# Fitting a minibinder to a DUF4404 protein

Our starting design was a helical minibinder of 87 residues, with its first and fourth helices laid against a DUF4404 family protein from Planctomycetota.

Here is the target, which may be one domain of that protein: MSEAHEKLRGTIQQLHAELESLEQMDQDVERLLQTAVADIHQALEQGTELTEQPSHITSRLTEAARHFEDSHPTLSGIIGSLIDTLSRMGI

And here is the starting binder: SEEEFERLSDKELVNALKRLIWVAMVDPEKAFRKAEAIAKRADNKEVVDRVLELLRRMIENEGTEEYYELLRELMEVIWDFADRVNQ

Co-folded model of the target and the binder:
Amino acid sequence: MSEAHEKLRGTIQQLHAELESLEQMDQDVERLLQTAVADIHQALEQGTELTEQPSHITSRLTEAARHFEDSHPTLSGIIGSLIDTLSRMGI
Amino acid sequence: SEEEFERLSDKELVNALKRLIWVAMVDPEKAFRKAEAIAKRADNKEVVDRVLELLRRMIENEGTEEYYELLRELMEVIWDFADRVNQ
């Protein structure tokens, strides 16, 4: 199991923990995050290409991070970690 | 019995199931046990029985392409249910 895969699994656990503490969350944003993370997880585990171009996934994640920056800075930081993980995968 | 539970409304069920997806991504056996607990509180047996079946198949197929197909189907089932409830 690669270092990137282990980091992603830790990031998923952090997302779950952060989201469990929230009473309400924009469902469109949670759905976006789950879709992006599932695609990344498969690409890392299977060595396959992502279902979307990496720049499109990064753009959607950046938008989500900005959305949460003021109201949920811990969640925004975790999304930034996902973006960093995607950047390393491209290397 | 002391195991009696307050029943989940459909909106509460949506919230519980959508959060379950995160658990399934890292630990589908734990997700299955959580889904069993949710099932005891849910009147909507159709969606919960489907979720339990998909999680069982994910456990059986860890490490394969089928696992990810099942994960996506799980997400589709749960979010389609959410869309219907939230109309």
């Amino acid at each position: 199991m690669s270092e990137a895969h282990e980091k992603l699994r830790g990031t998923i656990q952090q997302l779950h923990a952060e989201l469990e503490s929230l009473e309400q969350m924009d469902q469109d944003v949670e759905r976006l995050l789950q879709t992006a993370v599932a695609d990344i997880h498969q690409a890392l585990e299977q060595g396959t290409e992502l279902t979307e171009q990496p720049s499109h996934i990064t753009s959607r994640l950046t938008e989500a991070a900005r959305h949460f920056e003021d109201s949920h800075p811990t969640l925004s930081g975790i999304i930034g970690s996902l973006i960093d993980t995607l950047s390393r995968m491209g290397i | 019995s002391e195991e009696e539970f307050e029943r989940l409304s459909d909106k509460e069920l949506v919230n519980a199931l959508k959060r379950l997806i995160w658990v399934a991504m890292v630990d589908p056996e734990k997700a299955f046990r959580k889904a069993e607990a949710i099932a005891k509180r849910a009147d909507n047996k159709e969606v919960v029985d489907r979720v339990l079946e998909l999680l069982r198949r994910m456990i059986e197929n860890e490490g394969t392409e089928e696992y990810y197909e099942l994960l996506r189907e799980l997400m589709e089932v749960i979010w389609d249910f959410a869309d219907r409830v939230n109309q």

From the first helix, W22 and M25 reached a largely nonpolar patch including the target's L19, L33, V37 and A38, while K18 and R19 paired with the target's E30. Along the fourth, Y68, M75 and W79 lay against the target helix running from Q27 to Q46.

All the structures were computed, and every effect comes from a model's assessment of the interface, with nothing measured. Each trial began from the best binder so far, which I'll call the working design.

## Trial 1

When R19->F, I21->Y and W79->Y went into the binder, predicted affinity fell sharply. R19 had bonded to the target's E30 and L19 backbone, I21 had touched its Q34, and W79 had covered its Q27, E30 and R31. The variant could not be placed reliably, so the cause stayed open.

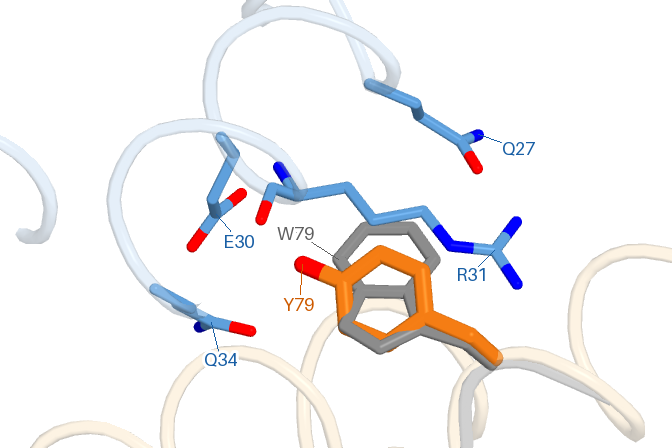
W79->Y overlaid on the earlier pose near target Q27, E30, R31 and Q34, with old side chains gray, new ones orange and target residues blue. Throughout, dashed lines are the polar contacts of just the one model drawn; some don't hold up in repeat predictions, and the text doesn't count them.

## Trial 2

I'd call K18->A, M25->L and Y68->V a loser for predicted binding. A18 gave up the salt bridge to the target's E30. L25 reached only target V37, where methionine had also met I12, Q34 and A38, and V68 kept only target Q42. Perhaps too much packing went at once.

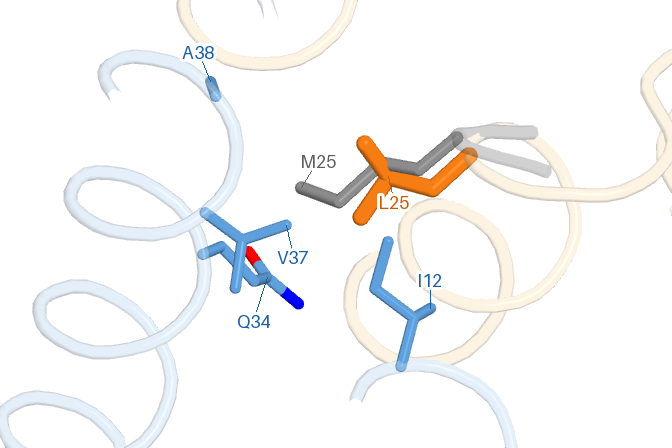
M25->L with target I12, Q34, V37 and A38.

## Trial 3

Where K18->M, V26->E and W79->F were made, modelled affinity plunged, and no dependable pose emerged. Methionine could not repeat K18's salt bridge, nor phenylalanine W79's side-chain hydrogen bond to the target's Q34, and glutamate put a charge where V26 had met target I12. Any of these might have mattered.

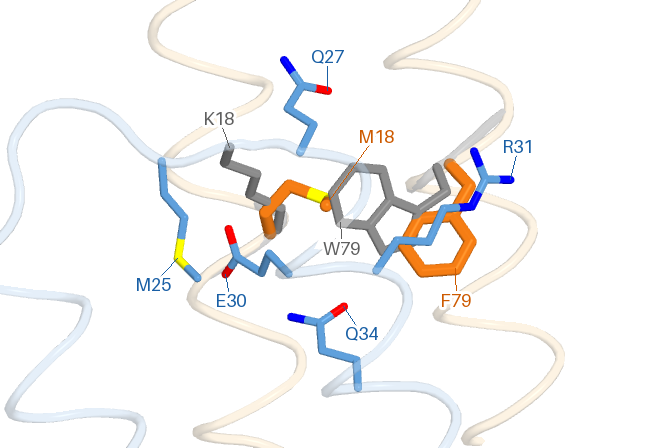
W79->F and K18->M overlaid on the earlier pose, with target M25, Q27, E30, R31 and Q34.

## Trial 4

With W22->Y, Y68->L and L71->A in the binder, expected affinity dropped steeply. L71 had only grazed the target, but W22 had spread across its L15, H16, L19, L33, Q34 and V37. I suspect the smaller ring filled that patch poorly, though the model offered no trustworthy arrangement to check.

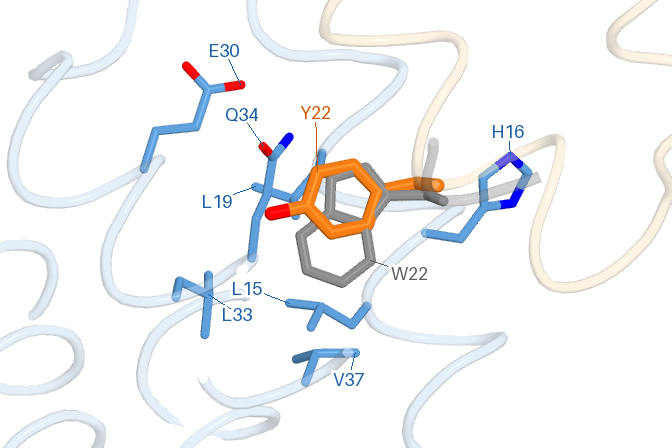
W22->Y with target L15, H16, L19, E30, L33, Q34 and V37.

## Trial 5

I'd rate M25->I, R72->V and D83->Y a heavy loser in the prediction. The fourth helix gave up the charges that had paired R72 with target D39 and D83 with target R31, while a branched side chain replaced the flexible M25. The complex was too uncertain to separate these effects.

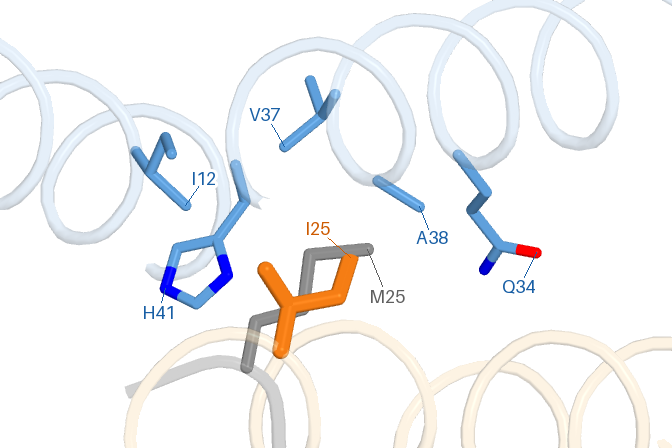
M25->I with target I12, Q34, V37, A38 and H41.

## Trial 6

Once W22->R, E65->L and W79->N were made, computed affinity slid a long way, leaving no convincing pose. E65 had been at the fringe of the interface, but both contacting tryptophans were gone. Arginine among the target's L19, L33 and V37 was a plausible culprit, since burying a charge is costly.

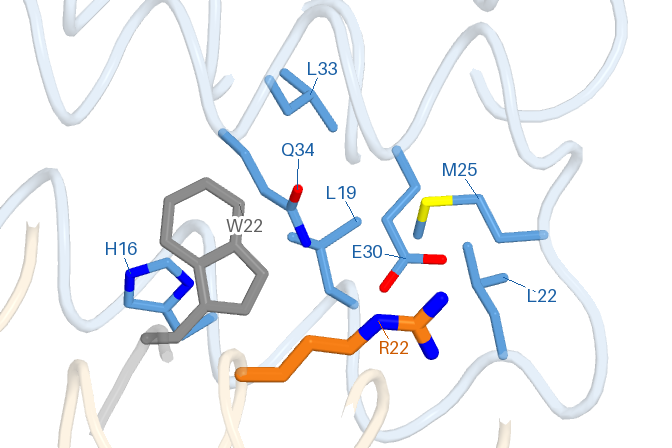
W22->R with target H16, L19, L22, M25, E30, L33 and Q34.

## Trial 7

When R19->Y, L71->K and N86->D went in, predicted affinity fell. Y19 lay against the target's H16 and E20, abandoning arginine's bonds to E30 and the L19 backbone. K71 just brushed the target, and D86 kept the hydrogen bond to its Q27. The binder's M25 also left target I12.

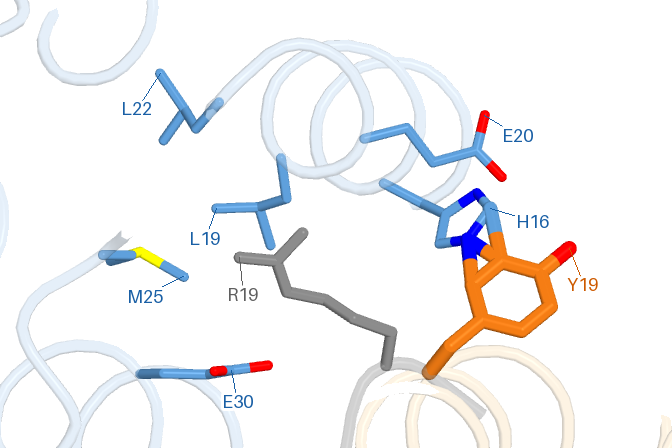
R19->Y with target H16, L19, E20, L22, M25 and E30.

## Trial 8

I'd call Y68->L, R72->L and N86->D a major loser for modelled binding. Y68 and R72 had faced a polar stretch, including the target's D39, Q42 and Q46, where leucine side chains could offer no hydrogen bonds. That was only a possible cause, as the binder found no secure placement.

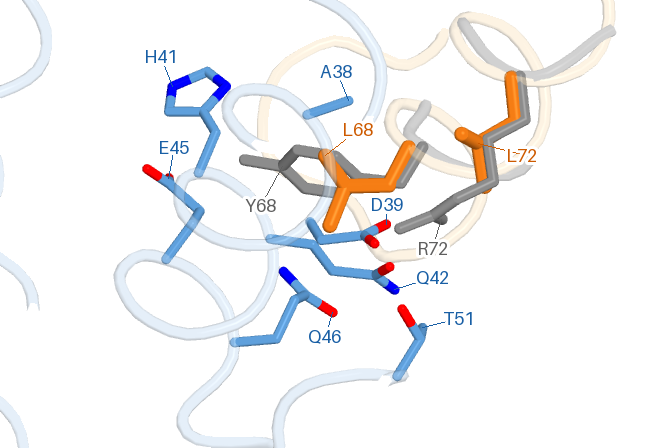
Y68->L and R72->L overlaid on the earlier pose, with target A38, D39, H41, Q42, E45, Q46 and T51.

## Trial 9

Where M25->L, R72->G and D83->N were made, predicted affinity was roughly preserved, and the working design stayed. L25 packed against the target's V37 and A38, and the binder's L71 closed in on that same alanine. G72 lost touch with the target, and N83 only skimmed its R31. Apparently neither of the old salt bridges was indispensable.

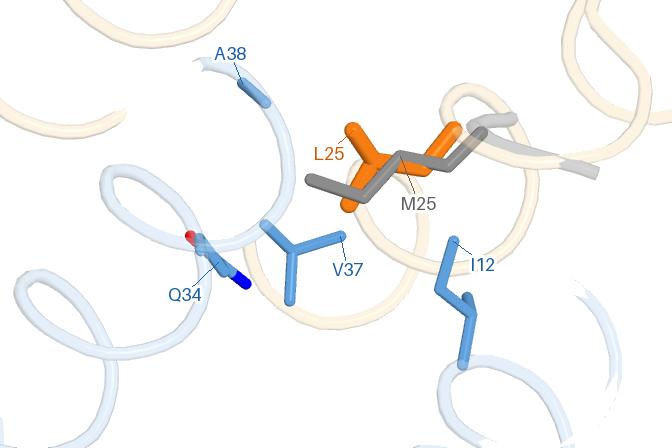
M25->L with target I12, Q34, V37 and A38.

## Trial 10

With V26->D, K34->R and D83->E in the binder, expected affinity held about level, and nothing was carried forward. D26 traded valine's packing on the target's R9 and I12 for a salt bridge to R9, perhaps an even exchange. E83 still paired with target R31, and the binder's R34, on helix two, hardly reached target H16.

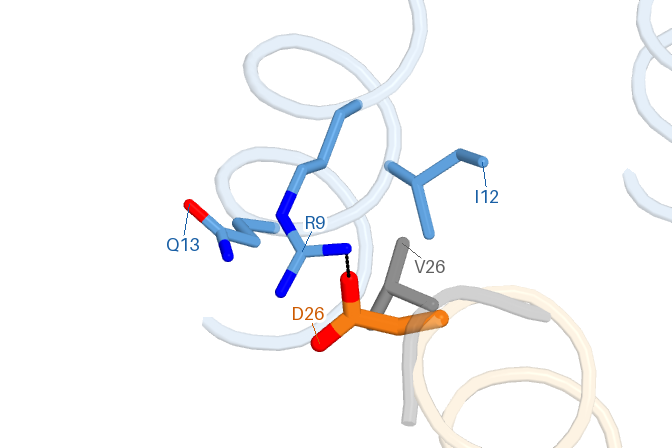
V26->D with target R9, I12 and Q13.

## Trial 11

I'd judge K18->L, R19->Q and R72->I a severe loser for computed binding. Both positive partners of the target's E30 disappeared, along with the one for its D39. Losing them together may have left this acidic surface poorly matched, but there was no reliable structure to confirm it.

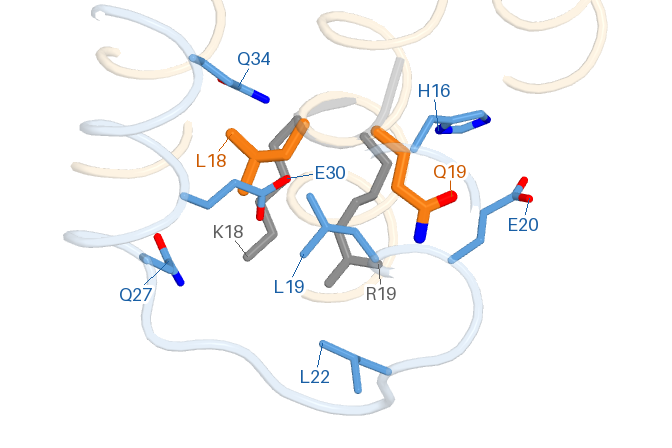
R19->Q and K18->L overlaid on the earlier pose, with target H16, L19, E20, L22, Q27, E30 and Q34.

## Trial 12

Where M25->E, M75->Q and W79->H were made, modelled affinity tumbled. E25 left the target's I12, V37 and A38 to hydrogen-bond with its H16 and H41. Q75 bonded to the target's Q34 backbone but lost A38, and H79 kept target R31 and Q34 but lost Q27 and E30. The new polar bonds seemingly could not repay the lost packing.

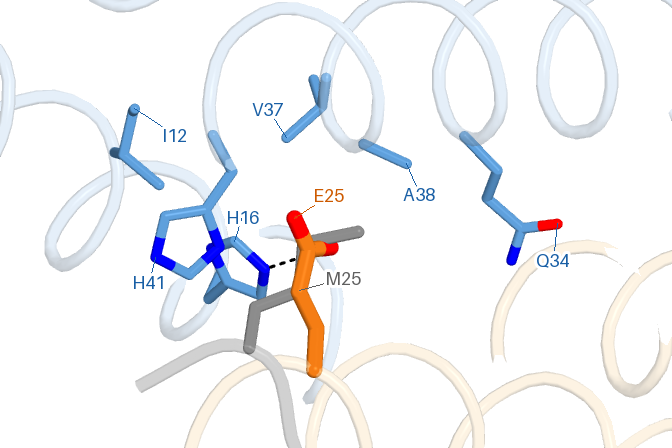
M25->E with target I12, H16, Q34, V37, A38 and H41.

## Trial 13

When R19->N, V26->D and R72->N went in, predicted affinity more or less held. N19 only brushed the target's E30, and neither D26 nor N72 made a lasting contact. The contacts don't explain why this cost so little. We still had our starting binder as the working design.

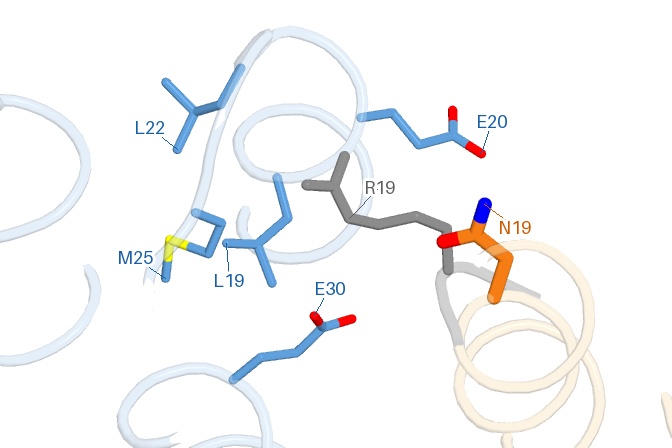
R19->N with target L19, E20, L22, M25 and E30.

## Trial 14

I'd call V26->L, D49->N and W79->N a big winner for predicted binding, and all three entered the working design. L26 kept valine's contacts with the target's R9 and I12 and extended to Q13. N79 released target Q27 and E30, but kept the hydrogen bond to Q34 and added a backbone bond with R31. N49, on helix three, stayed clear of the interface.

Longer reach at 26 and a compact polar group at 79 may both have helped, though neither was isolated. Notice that W79->N had also appeared in trial 6, in different company and with the opposite result.

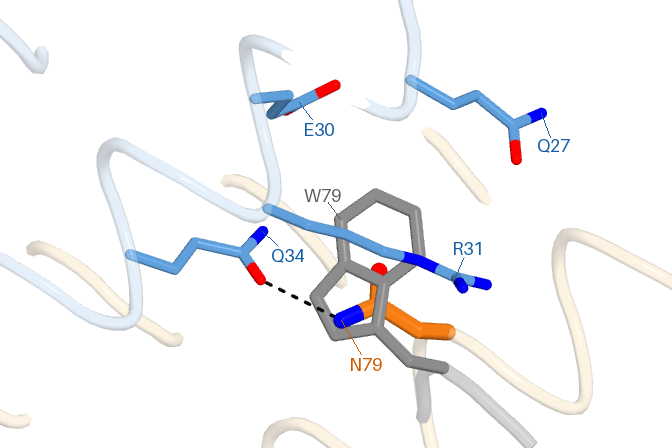
W79->N with target Q27, E30, R31 and Q34.

## Trial 15

Where K18->A, Y68->S and R72->S were added, modelled affinity climbed, and these were kept too. A18 exchanged the salt bridge to target E30 for a backbone bond with Q34. S68 touched only target Q42, letting go of H41, E45 and Q46, and S72 lost the bonds to target D39 and Q42.

Meanwhile, W22 packed against and hydrogen-bonded to the target's E30, and N79 swapped its bond to target Q34 for another to R31. Trimming long side chains may have let the helices settle better, although K18->A had not brought a gain in trial 2's combination.

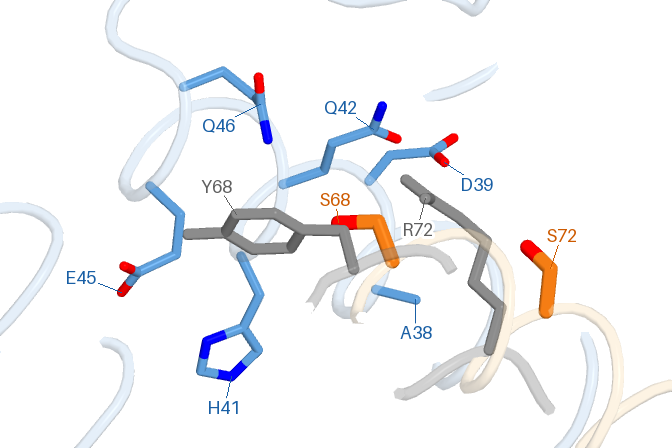
Y68->S and R72->S with target A38, D39, H41, Q42, E45 and Q46.

## Trial 16

With R19->A, M25->F and L71->K in the binder, expected affinity collapsed, and the pose became uncertain. R19 had been the remaining salt-bridge partner of the target's E30, and M25 had nestled among its H16, Q34, V37, A38 and H41. A rigid ring might have fitted badly there, or the missing charge might have hurt.

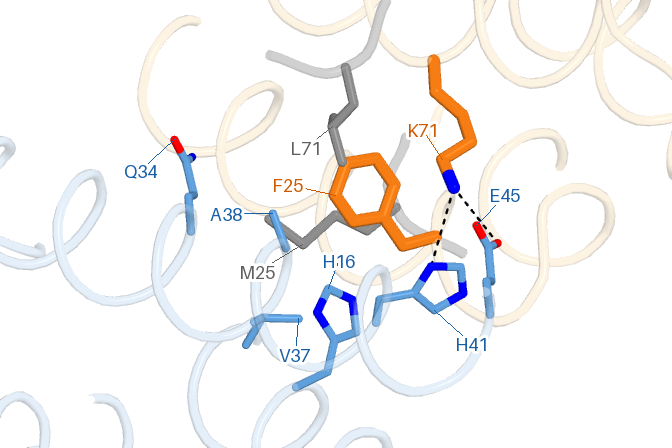
M25->F and L71->K with target H16, Q34, V37, A38, H41 and E45.

## Trial 17

I'd call L26->I, A82->L and D83->F a big loser in the prediction. I26 touched the target's H16, as L26 did by then, and L82 packed against target Q27. But F83 lost the salt bridge to target R31, and N79 lost its hydrogen bonds there too. The added bulk may have disrupted that polar cluster.

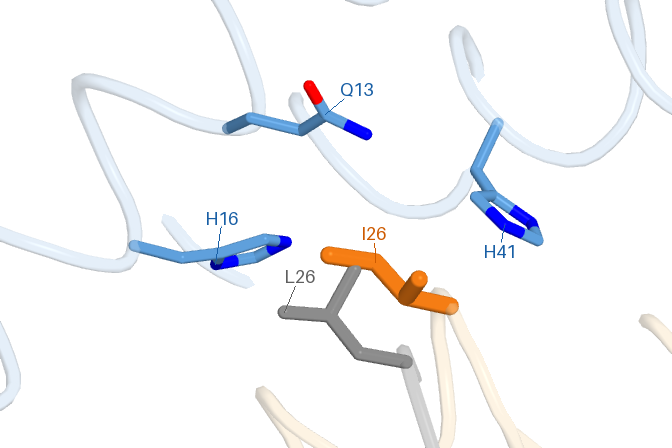
L26->I with target Q13, H16 and H41.

## Trial 18

Where I21->V, L26->E and D83->E were made, computed affinity slipped. V21 still met the target's Q34, and E26 its H16. However, E83 did not hold target R31, and N79 lost its backbone bond with that arginine. Since E83 had made the salt bridge in trial 10, its fit probably depended on its surroundings.

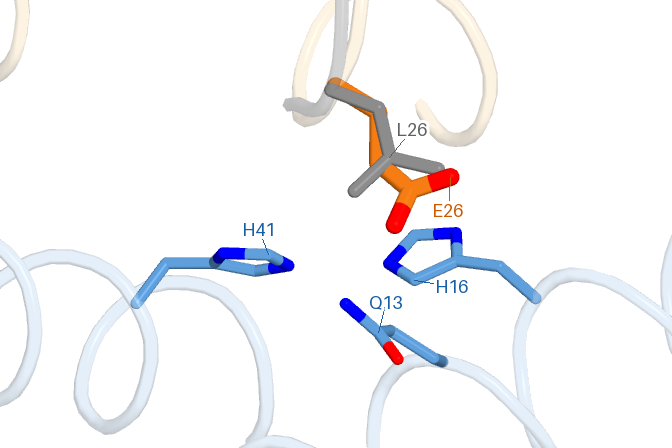
L26->E with target Q13, H16 and H41.

## What this target wants

The best design overall came from trial 15 and carried K18->A, V26->L, D49->N, Y68->S, R72->S and W79->N. It had a confidently modelled interface and was predicted to bind far better than the start.

Here is its sequence: SEEEFERLSDKELVNALARLIWVAMLDPEKAFRKAEAIAKRADNKEVVNRVLELLRRMIENEGTEEYSELLSELMEVINDFADRVNQ

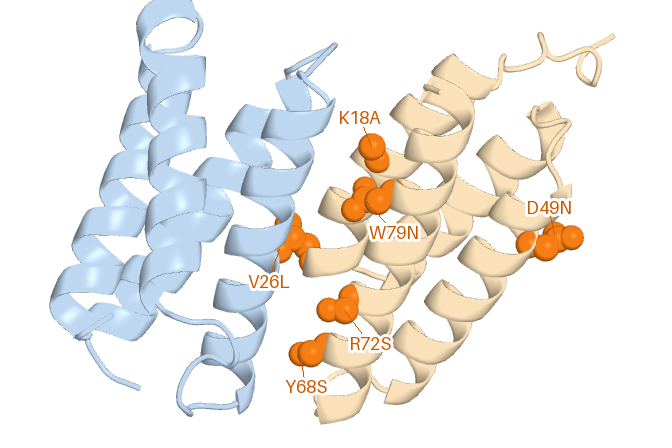
The whole final complex, with the target pale blue, the binder pale orange and side chains that differ from the start as orange spheres.

The predictions favored a nonpolar center on the binder's first helix: tryptophan at 22 against the target's L19, L33 and V37, flexible methionine at 25 over its V37 and A38, and leucine at 26 beside its H16. I21 and M75 packed against the target's Q34.

Around that center, they favored arginine at 19 for the target's E30 and nearby backbone, although asparagine was tolerated once. The target's R31 was best served by asparagine at 79 with aspartate at 83, while N86 bonded to its Q27. Small side chains sufficed at 18, 68 and 72.

As substitutions always came in groups, the warnings are tentative. The predictions argued against replacing W22, against glutamate, isoleucine or phenylalanine at 25, against branched hydrophobic residues at 68 and 72, and against aromatic rings at 19 and 83.